# Substitutions in a nanobody against an RCK N-terminal domain-containing protein

The nanobody covered a largely helical surface of an RCK N-terminal domain-containing protein from Flavobacterium urocaniciphilum, where hydrophobic side chains lay beside a polar stretch. All structures and effects on binding were computed, and none was tested experimentally.

Target sequence: MVAMFFYKMIFMRNVYVYDKKKYFYFFLRKRLINDFNLLRINESEMLNFKSTNNNDICIFVLNDVIDAIDFIKFNSLFKDRIIICTEKKYIHEEFNILLKNKSVDISKLKNGFVQDLLFKINKLITY

Starting nanobody sequence: QVQLQESGGGLVQPGGSLRLSCAASGTDLSINLVGWYRQAPGKERELVASITSKGIPAYAESVEGRFTISRDNVKNTLYLQMNSLKPEDTAMYYCRDFRTNSWGQGTQVTVSS

A model of the two together, with the target as the first chain:
Amino acid sequence: MVAMFFYKMIFMRNVYVYDKKKYFYFFLRKRLINDFNLLRINESEMLNFKSTNNNDICIFVLNDVIDAIDFIKFNSLFKDRIIICTEKKYIHEEFNILLKNKSVDISKLKNGFVQDLLFKINKLITY
Amino acid sequence: QVQLQESGGGLVQPGGSLRLSCAASGTDLSINLVGWYRQAPGKERELVASITSKGIPAYAESVEGRFTISRDNVKNTLYLQMNSLKPEDTAMYYCRDFRTNSWGQGTQVTVSS
Repeated sequence: MVAMFFYKMIFMRNVYVYDKKKYFYFFLRKRLINDFNLLRINESEMLNFKSTNNNDICIFVLNDVIDAIDFIKFNSLFKDRIIICTEKKYIHEEFNILLKNKSVDISKLKNGFVQDLLFKINKLITY
Repeated sequence: QVQLQESGGGLVQPGGSLRLSCAASGTDLSINLVGWYRQAPGKERELVASITSKGIPAYAESVEGRFTISRDNVKNTLYLQMNSLKPEDTAMYYCRDFRTNSWGQGTQVTVSS
């Protein structure tokens, strides 16, 4: 039983979620927990966050320009395997260009942005 | 042993429709992230559509509104319904089970007038 549990976790891709308010992390977990190993990073954990597996993906919730400093660190750690999620249209537009279509406008309340985010996550999955 | 077998490809005129199938054994598609990729000659293999274990689909912008991914959990089969086909859709189509990192051998779709 324990060995089977570890085996299942090894085959699931790690998707780290940085979200200061944590509501977006729980929203994604409810929908994607069976498909990805969703791991939350809070603000206090960011200071001690170390380099990751080359295949790890980060979802960075960016709603305030001041948090762009934290984004720079995470983008370096994840080797550009990062997706910006934001409720702010101007942030989405700017970072979608800057990151070559790796920004998602999450201000939509329906599943439309979940589909967009999923496609971008899956597009980052190589092998 | 995981095995994925694509079928349903063929030659079709622009504007036509095809339905691709991917029959699976050795894995349960109903609980896995699965999807369709395509590769045109001289191009990189690209993601076309995917569907999560909970049934959330995602599509490439170039096919959204024309293609529909679905699966039959009883038959353990993944489908890609392709409508309004264009010459640009010409490619070898592959199904992938992301959990096992398994691929089928592909089925050819050719759209020409």

Both chains were numbered sequentially, without an antibody numbering scheme. Initially, the nanobody's CDR2 loop met target K30, R31, D35, L118, F119 and N122, with CDR1, CDR3 and the framework adding contacts nearby. Each variant was made from, and compared with, the incumbent, meaning the best design up to that point. All substitutions were in the nanobody.

## 1. L33V+S50Y+K54Y

In the L33V+S50Y+K54Y variant, the predicted interaction with the target was greatly weakened. L33 in CDR1 had packed against target F36 and N122, while S50 and K54 in CDR2 had hydrogen-bonded to target N122 and the K30 backbone, respectively. No reliable pose emerged, and the three effects could not be separated.

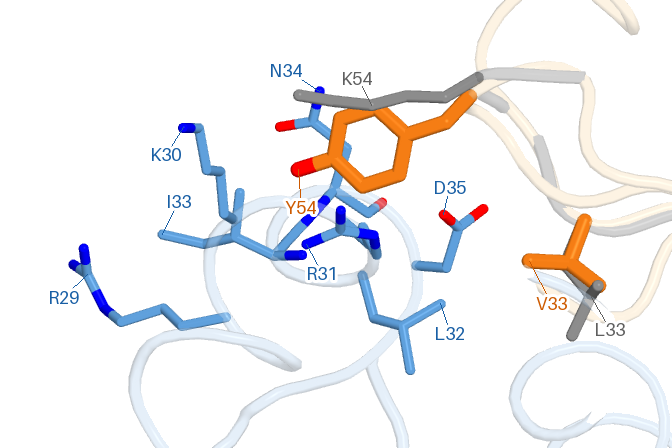
K54Y and L33V laid onto the incumbent's pose near target K30, N34 and D35, with old side chains gray, new ones orange and target residues blue. Here and below, any dashes link polar atoms that lie close in one sampled model; the text counts only contacts that most of the models share.

## 2. T52W

With T52W in CDR2, affinity was expected to decrease. Threonine had rested against target D35 and L118; tryptophan also reached L32, F36, I121 and N122, and nanobody F98 gained a backbone hydrogen bond to target Y127. However, nanobody L33, K54 and W103 lost their respective contacts with target F36, K30 and Y127, suggesting that the bulky ring displaced the binder.

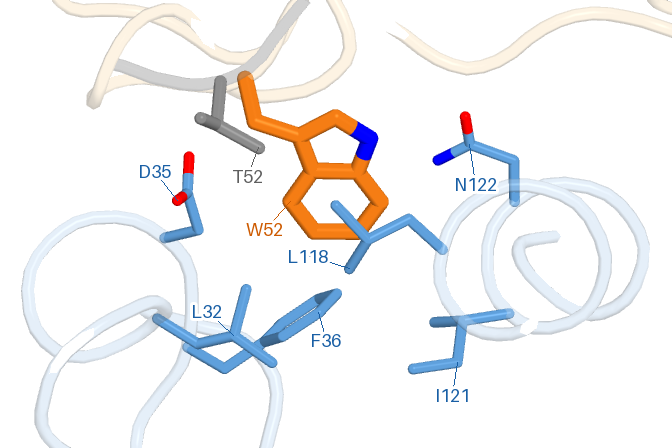
T52W among target L32, D35, F36, L118, I121 and N122.

## 3. L33I+T52V+P57R

With L33I+T52V+P57R, modeled affinity fell sharply. The substitutions changed the branching at position 33, removed a hydroxyl beside target D35 and replaced a rigid CDR2 proline that had grazed target Q115. The placement of this variant was too uncertain to identify a cause.

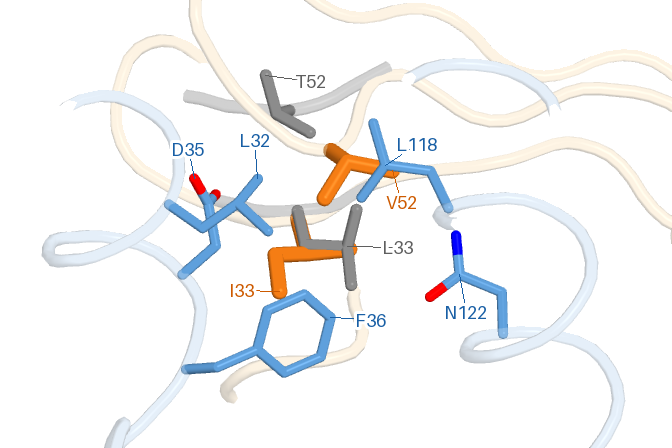
T52V and L33I laid onto the incumbent's pose near target D35, F36, L118 and N122.

## 4. S50K+F98V+R99M

Predicted affinity after S50K+F98V+R99M was much reduced. In CDR3, F98 had packed against target I125, and R99 had hydrogen-bonded to the target N34 backbone. Methionine cannot donate that bond, valine offers less surface, and lysine may have crowded target N122, but no dependable pose was available to test these explanations.

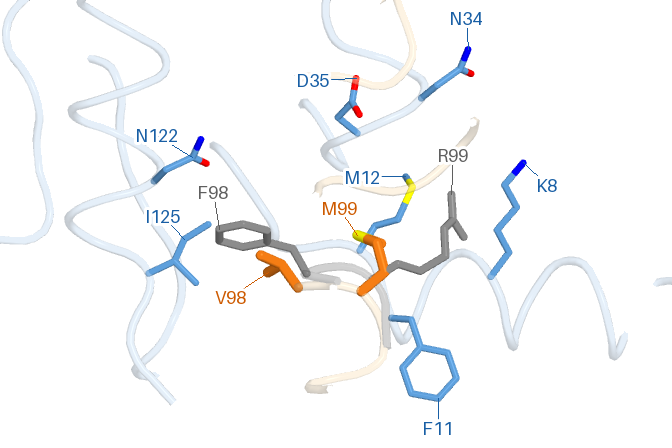
R99M and F98V laid onto the incumbent's pose near target K8, N34, N122 and I125.

## 5. T52S+S53P+Y59R

The computed consequence of T52S+S53P+Y59R, all in CDR2, was a large loss in binding, with no well-defined complex. T52 had packed on target D35 and L118, Y59 had only brushed target F119, and S53 had bonded to target D35 through both backbone and side chain. Proline lacks an amide hydrogen and a hydroxyl, making it a plausible but unisolated cause.

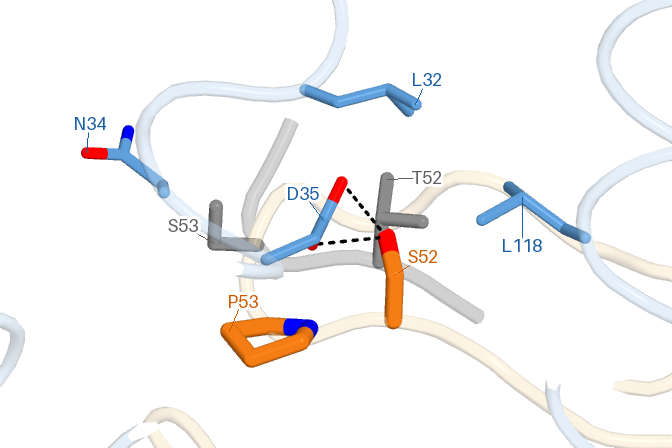
T52S and S53P near target L32, N34, D35 and L118.

## 6. I31V+N32H+F98L

The I31V+N32H+F98L variant was predicted to bind about as tightly as the incumbent, which was retained. In CDR1, position 31 still made no steady contact, and position 32 stayed at the fringe of target D35. Leucine at 98 kept the packing on target I125 and added N122, while nanobody R99 lost its bond to target N34. An aromatic ring at 98 thus appeared dispensable.

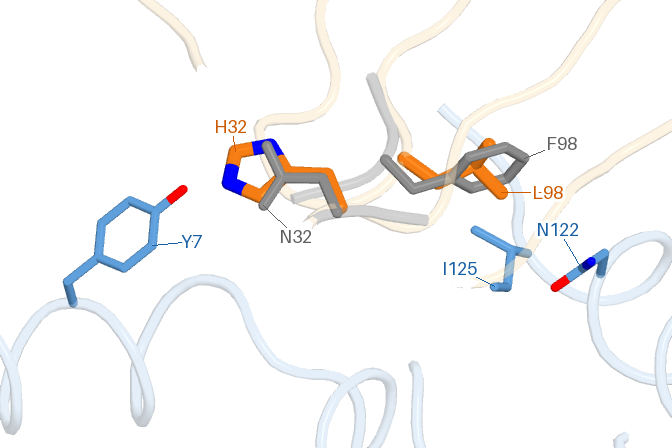
F98L and N32H with target Y7, N122 and I125.

## 7. S53G

In the S53G variant, the modeled interaction was weakened. Glycine kept the backbone hydrogen bond to target D35 but had no hydroxyl for the second. Nanobody L33 gained packing on D35, while K54 lost its bond to target K30. The missing hydroxyl and a more flexible loop may both have contributed.

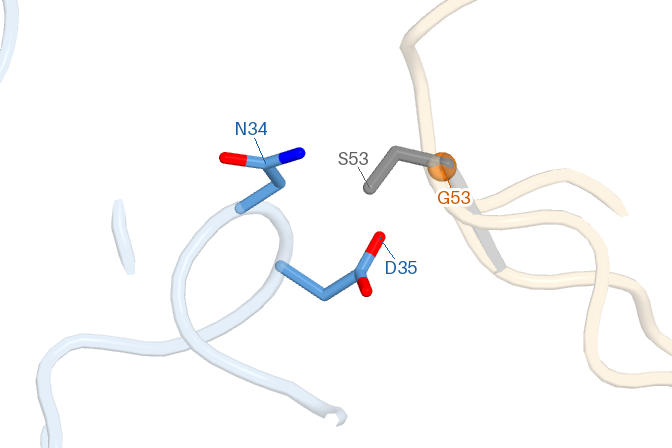
S53G beside target N34 and D35.

## 8. K54V+R99N+N101Y

With K54V+R99N+N101Y, affinity was expected to drop steeply. The two long side chains that had bonded to the target backbone at K30 and N34 were shortened, and a ring was added in CDR3 where N101 had skimmed target Y127. The binder could not be placed reliably, leaving the individual contributions unknown.

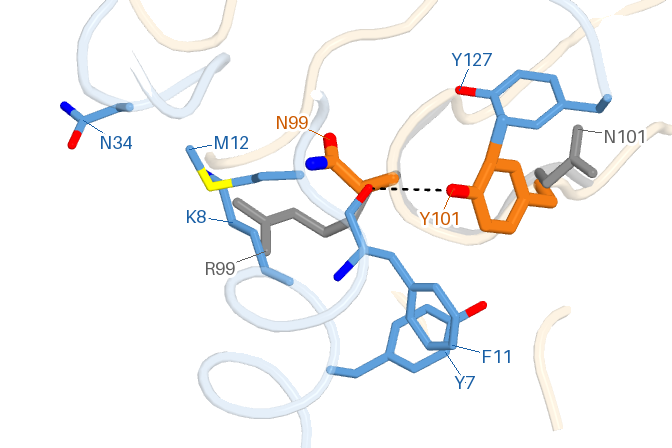
R99N and N101Y near target K8, F11, N34 and Y127.

## 9. S53T+Y59F+R99Q

With S53T+Y59F+R99Q, predicted affinity rose, and this variant became the incumbent. Threonine preserved both hydrogen bonds to target D35 and added packing against N34 and D35, while position 59 remained marginal to target F119. Glutamine gave up arginine's bond to target N34 and packed on target K8, which also gained a hydrogen bond from the backbone of nanobody I31. Added packing or one less positive charge near K8 could have helped, but neither was tested alone.

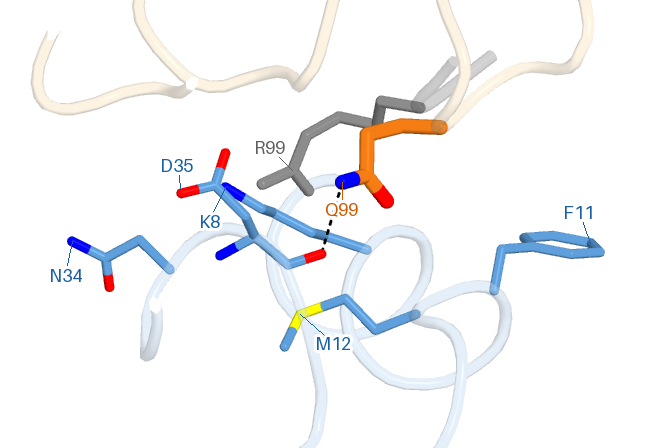
R99Q near target K8, F11, M12, N34 and D35.

## 10. L33V

Modeled affinity after L33V was severely reduced, and no credible pose was found. Leucine had packed against target F36, which the shorter, β-branched valine probably could not reach as well. This substitution alone might therefore have accounted for the result of variant 1.

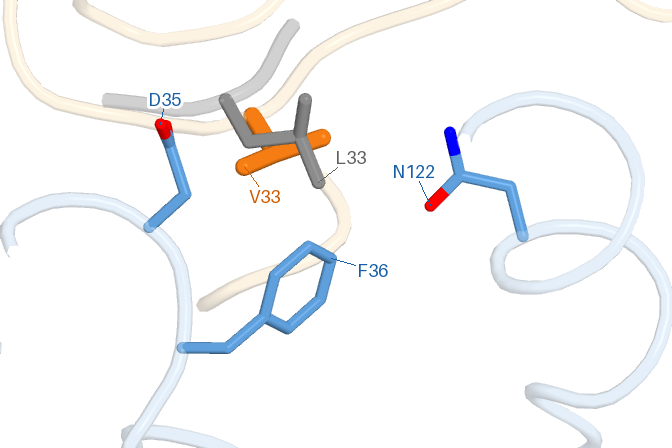
L33V near target D35, F36 and N122.

## 11. T53Y+K54D+F59Y

For T53Y+K54D+F59Y, the predicted consequence was a large loss in binding. Tyrosine at 53 kept the packing on target N34 and the backbone bond to D35, but lost the side-chain bond and packing to D35. Aspartate, short and unable to donate a hydrogen bond, lost target K30 and only skirted R31 and N34. Position 59 remained peripheral, so the first two substitutions were the likelier causes.

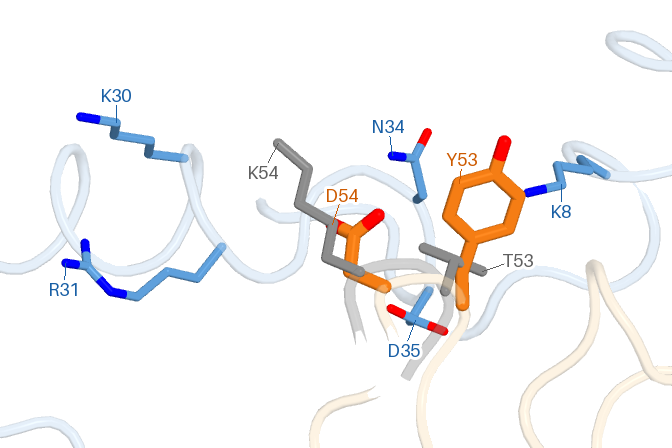
T53Y and K54D near target K30, R31, N34 and D35.

## 12. K54I+I56V+P57G

The K54I+I56V+P57G variant was predicted to bind far less tightly than the incumbent. It removed the amine bonded to target K30, trimmed a side chain packed against target R31, V114 and L118, and probably loosened CDR2. Without a trustworthy pose, none could be singled out.

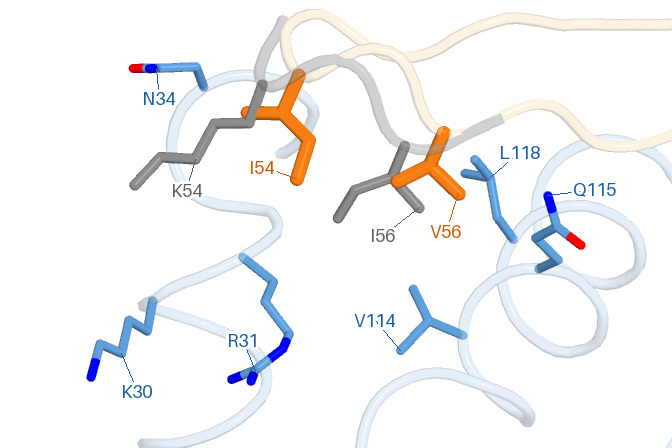
I56V and K54I near target K30, R31, V114 and L118.

## 13. F98W

In the F98W variant, the computed interaction was greatly weakened. Tryptophan retained the packing on target N122 and I125 and added a backbone hydrogen bond to target Y127, against which nanobody R96 and N101 also came to rest. These contacts did not explain the loss.

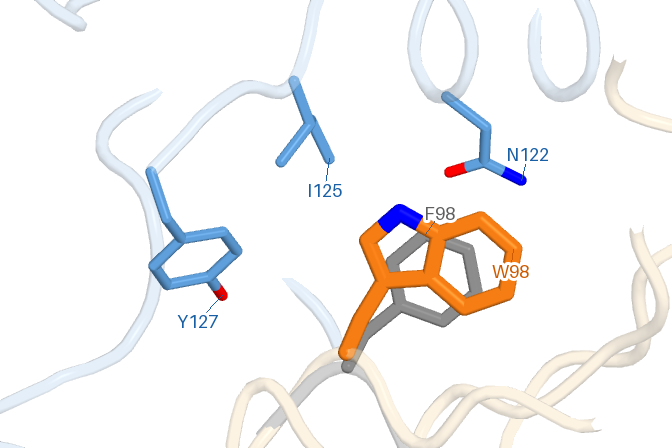
F98W with target N122, I125 and Y127.

## 14. K54Y

With K54Y, affinity was expected to decrease substantially. Tyrosine exchanged the hydrogen bond to the target K30 backbone for a bond and packing with target N34, and nanobody T53 no longer packed on target D35. The flexible lysine apparently suited this site better than a rigid ring.

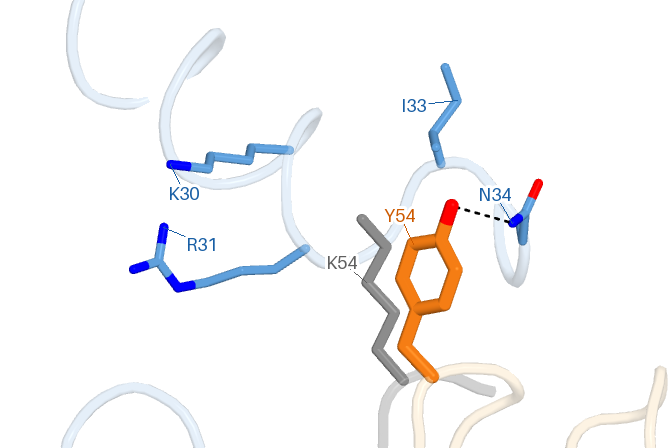
K54Y near target K30, R31, I33 and N34.

## 15. T100P

With T100P in CDR3, predicted affinity stayed about where it was, and the incumbent was kept. Threonine had made no steady contact, whereas proline packed on target F11. The gain may have been offset by lost packing of nanobody T53 on target N34 and of A58 on target Q115.

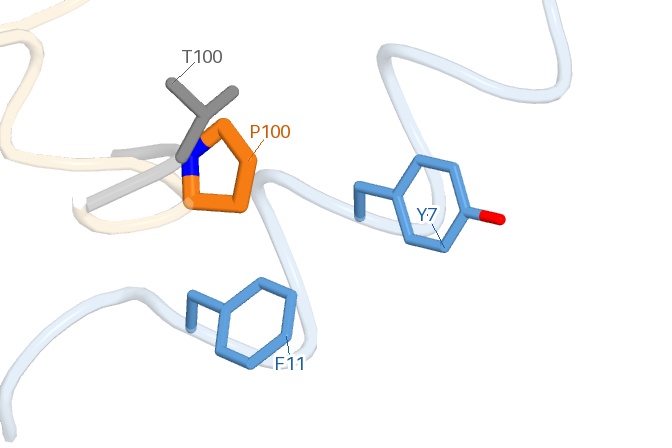
T100P beside target Y7 and F11.

## 16. T52S

Predicted affinity after T52S was improved, and the variant became the incumbent. Serine only grazed target D35 and L118, where threonine had packed. However, nanobody L33 gained packing on target N122, I56 packed on target Q115, and Q99 hydrogen-bonded to the target N34 backbone. Removing a methyl group may have let the surrounding residues settle closer. By inference, the loss in variant 5 owed more to its other substitutions.

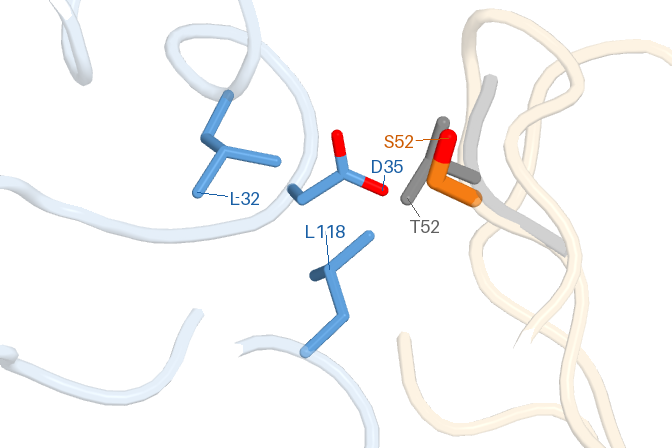
T52S near target L32, D35 and L118.

## Final design and requirements of the target

The best design carried T52S+S53T+Y59F+R99Q. It was predicted to bind better than the starting nanobody, with moderate confidence in the modeled interface.

Final nanobody sequence: QVQLQESGGGLVQPGGSLRLSCAASGTDLSINLVGWYRQAPGKERELVASISTKGIPAFAESVEGRFTISRDNVKNTLYLQMNSLKPEDTAMYYCRDFQTNSWGQGTQVTVSS

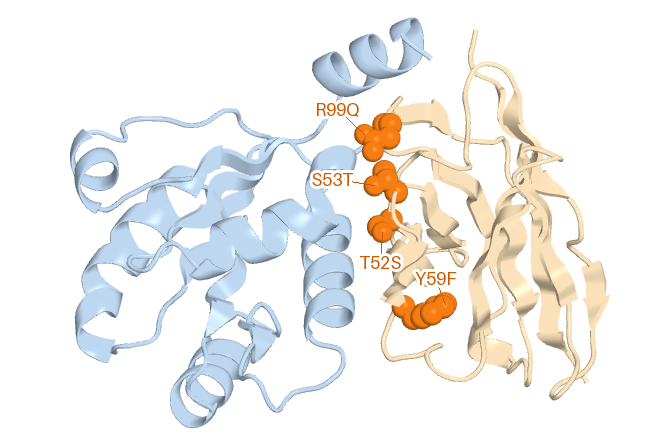
The final complex, with the target pale blue, the nanobody pale orange and side chains differing from the start as orange spheres.

The predictions favored a closely fitted CDR2: a small serine at 52, a small hydroxyl-bearing residue at 53 for two hydrogen bonds to target D35, and lysine at 54 to reach the target K30 backbone. They also favored leucine at 33 against target F36, and phenylalanine or perhaps leucine at 98 against target I125. Neutral glutamine at 99 suited the region of target K8 and N34, although its contribution was not isolated.

Nanobody L47, I56, A58 and A60 together covered the hydrophobic patch around target L118 and F119, while S50 bonded to target N122 and W103 packed on target Y127; none was varied alone. The models disfavored large rings at 52 and 54, tryptophan at 98, valine at 33 and glycine at 53, and added contacts did not reliably mean stronger predicted binding.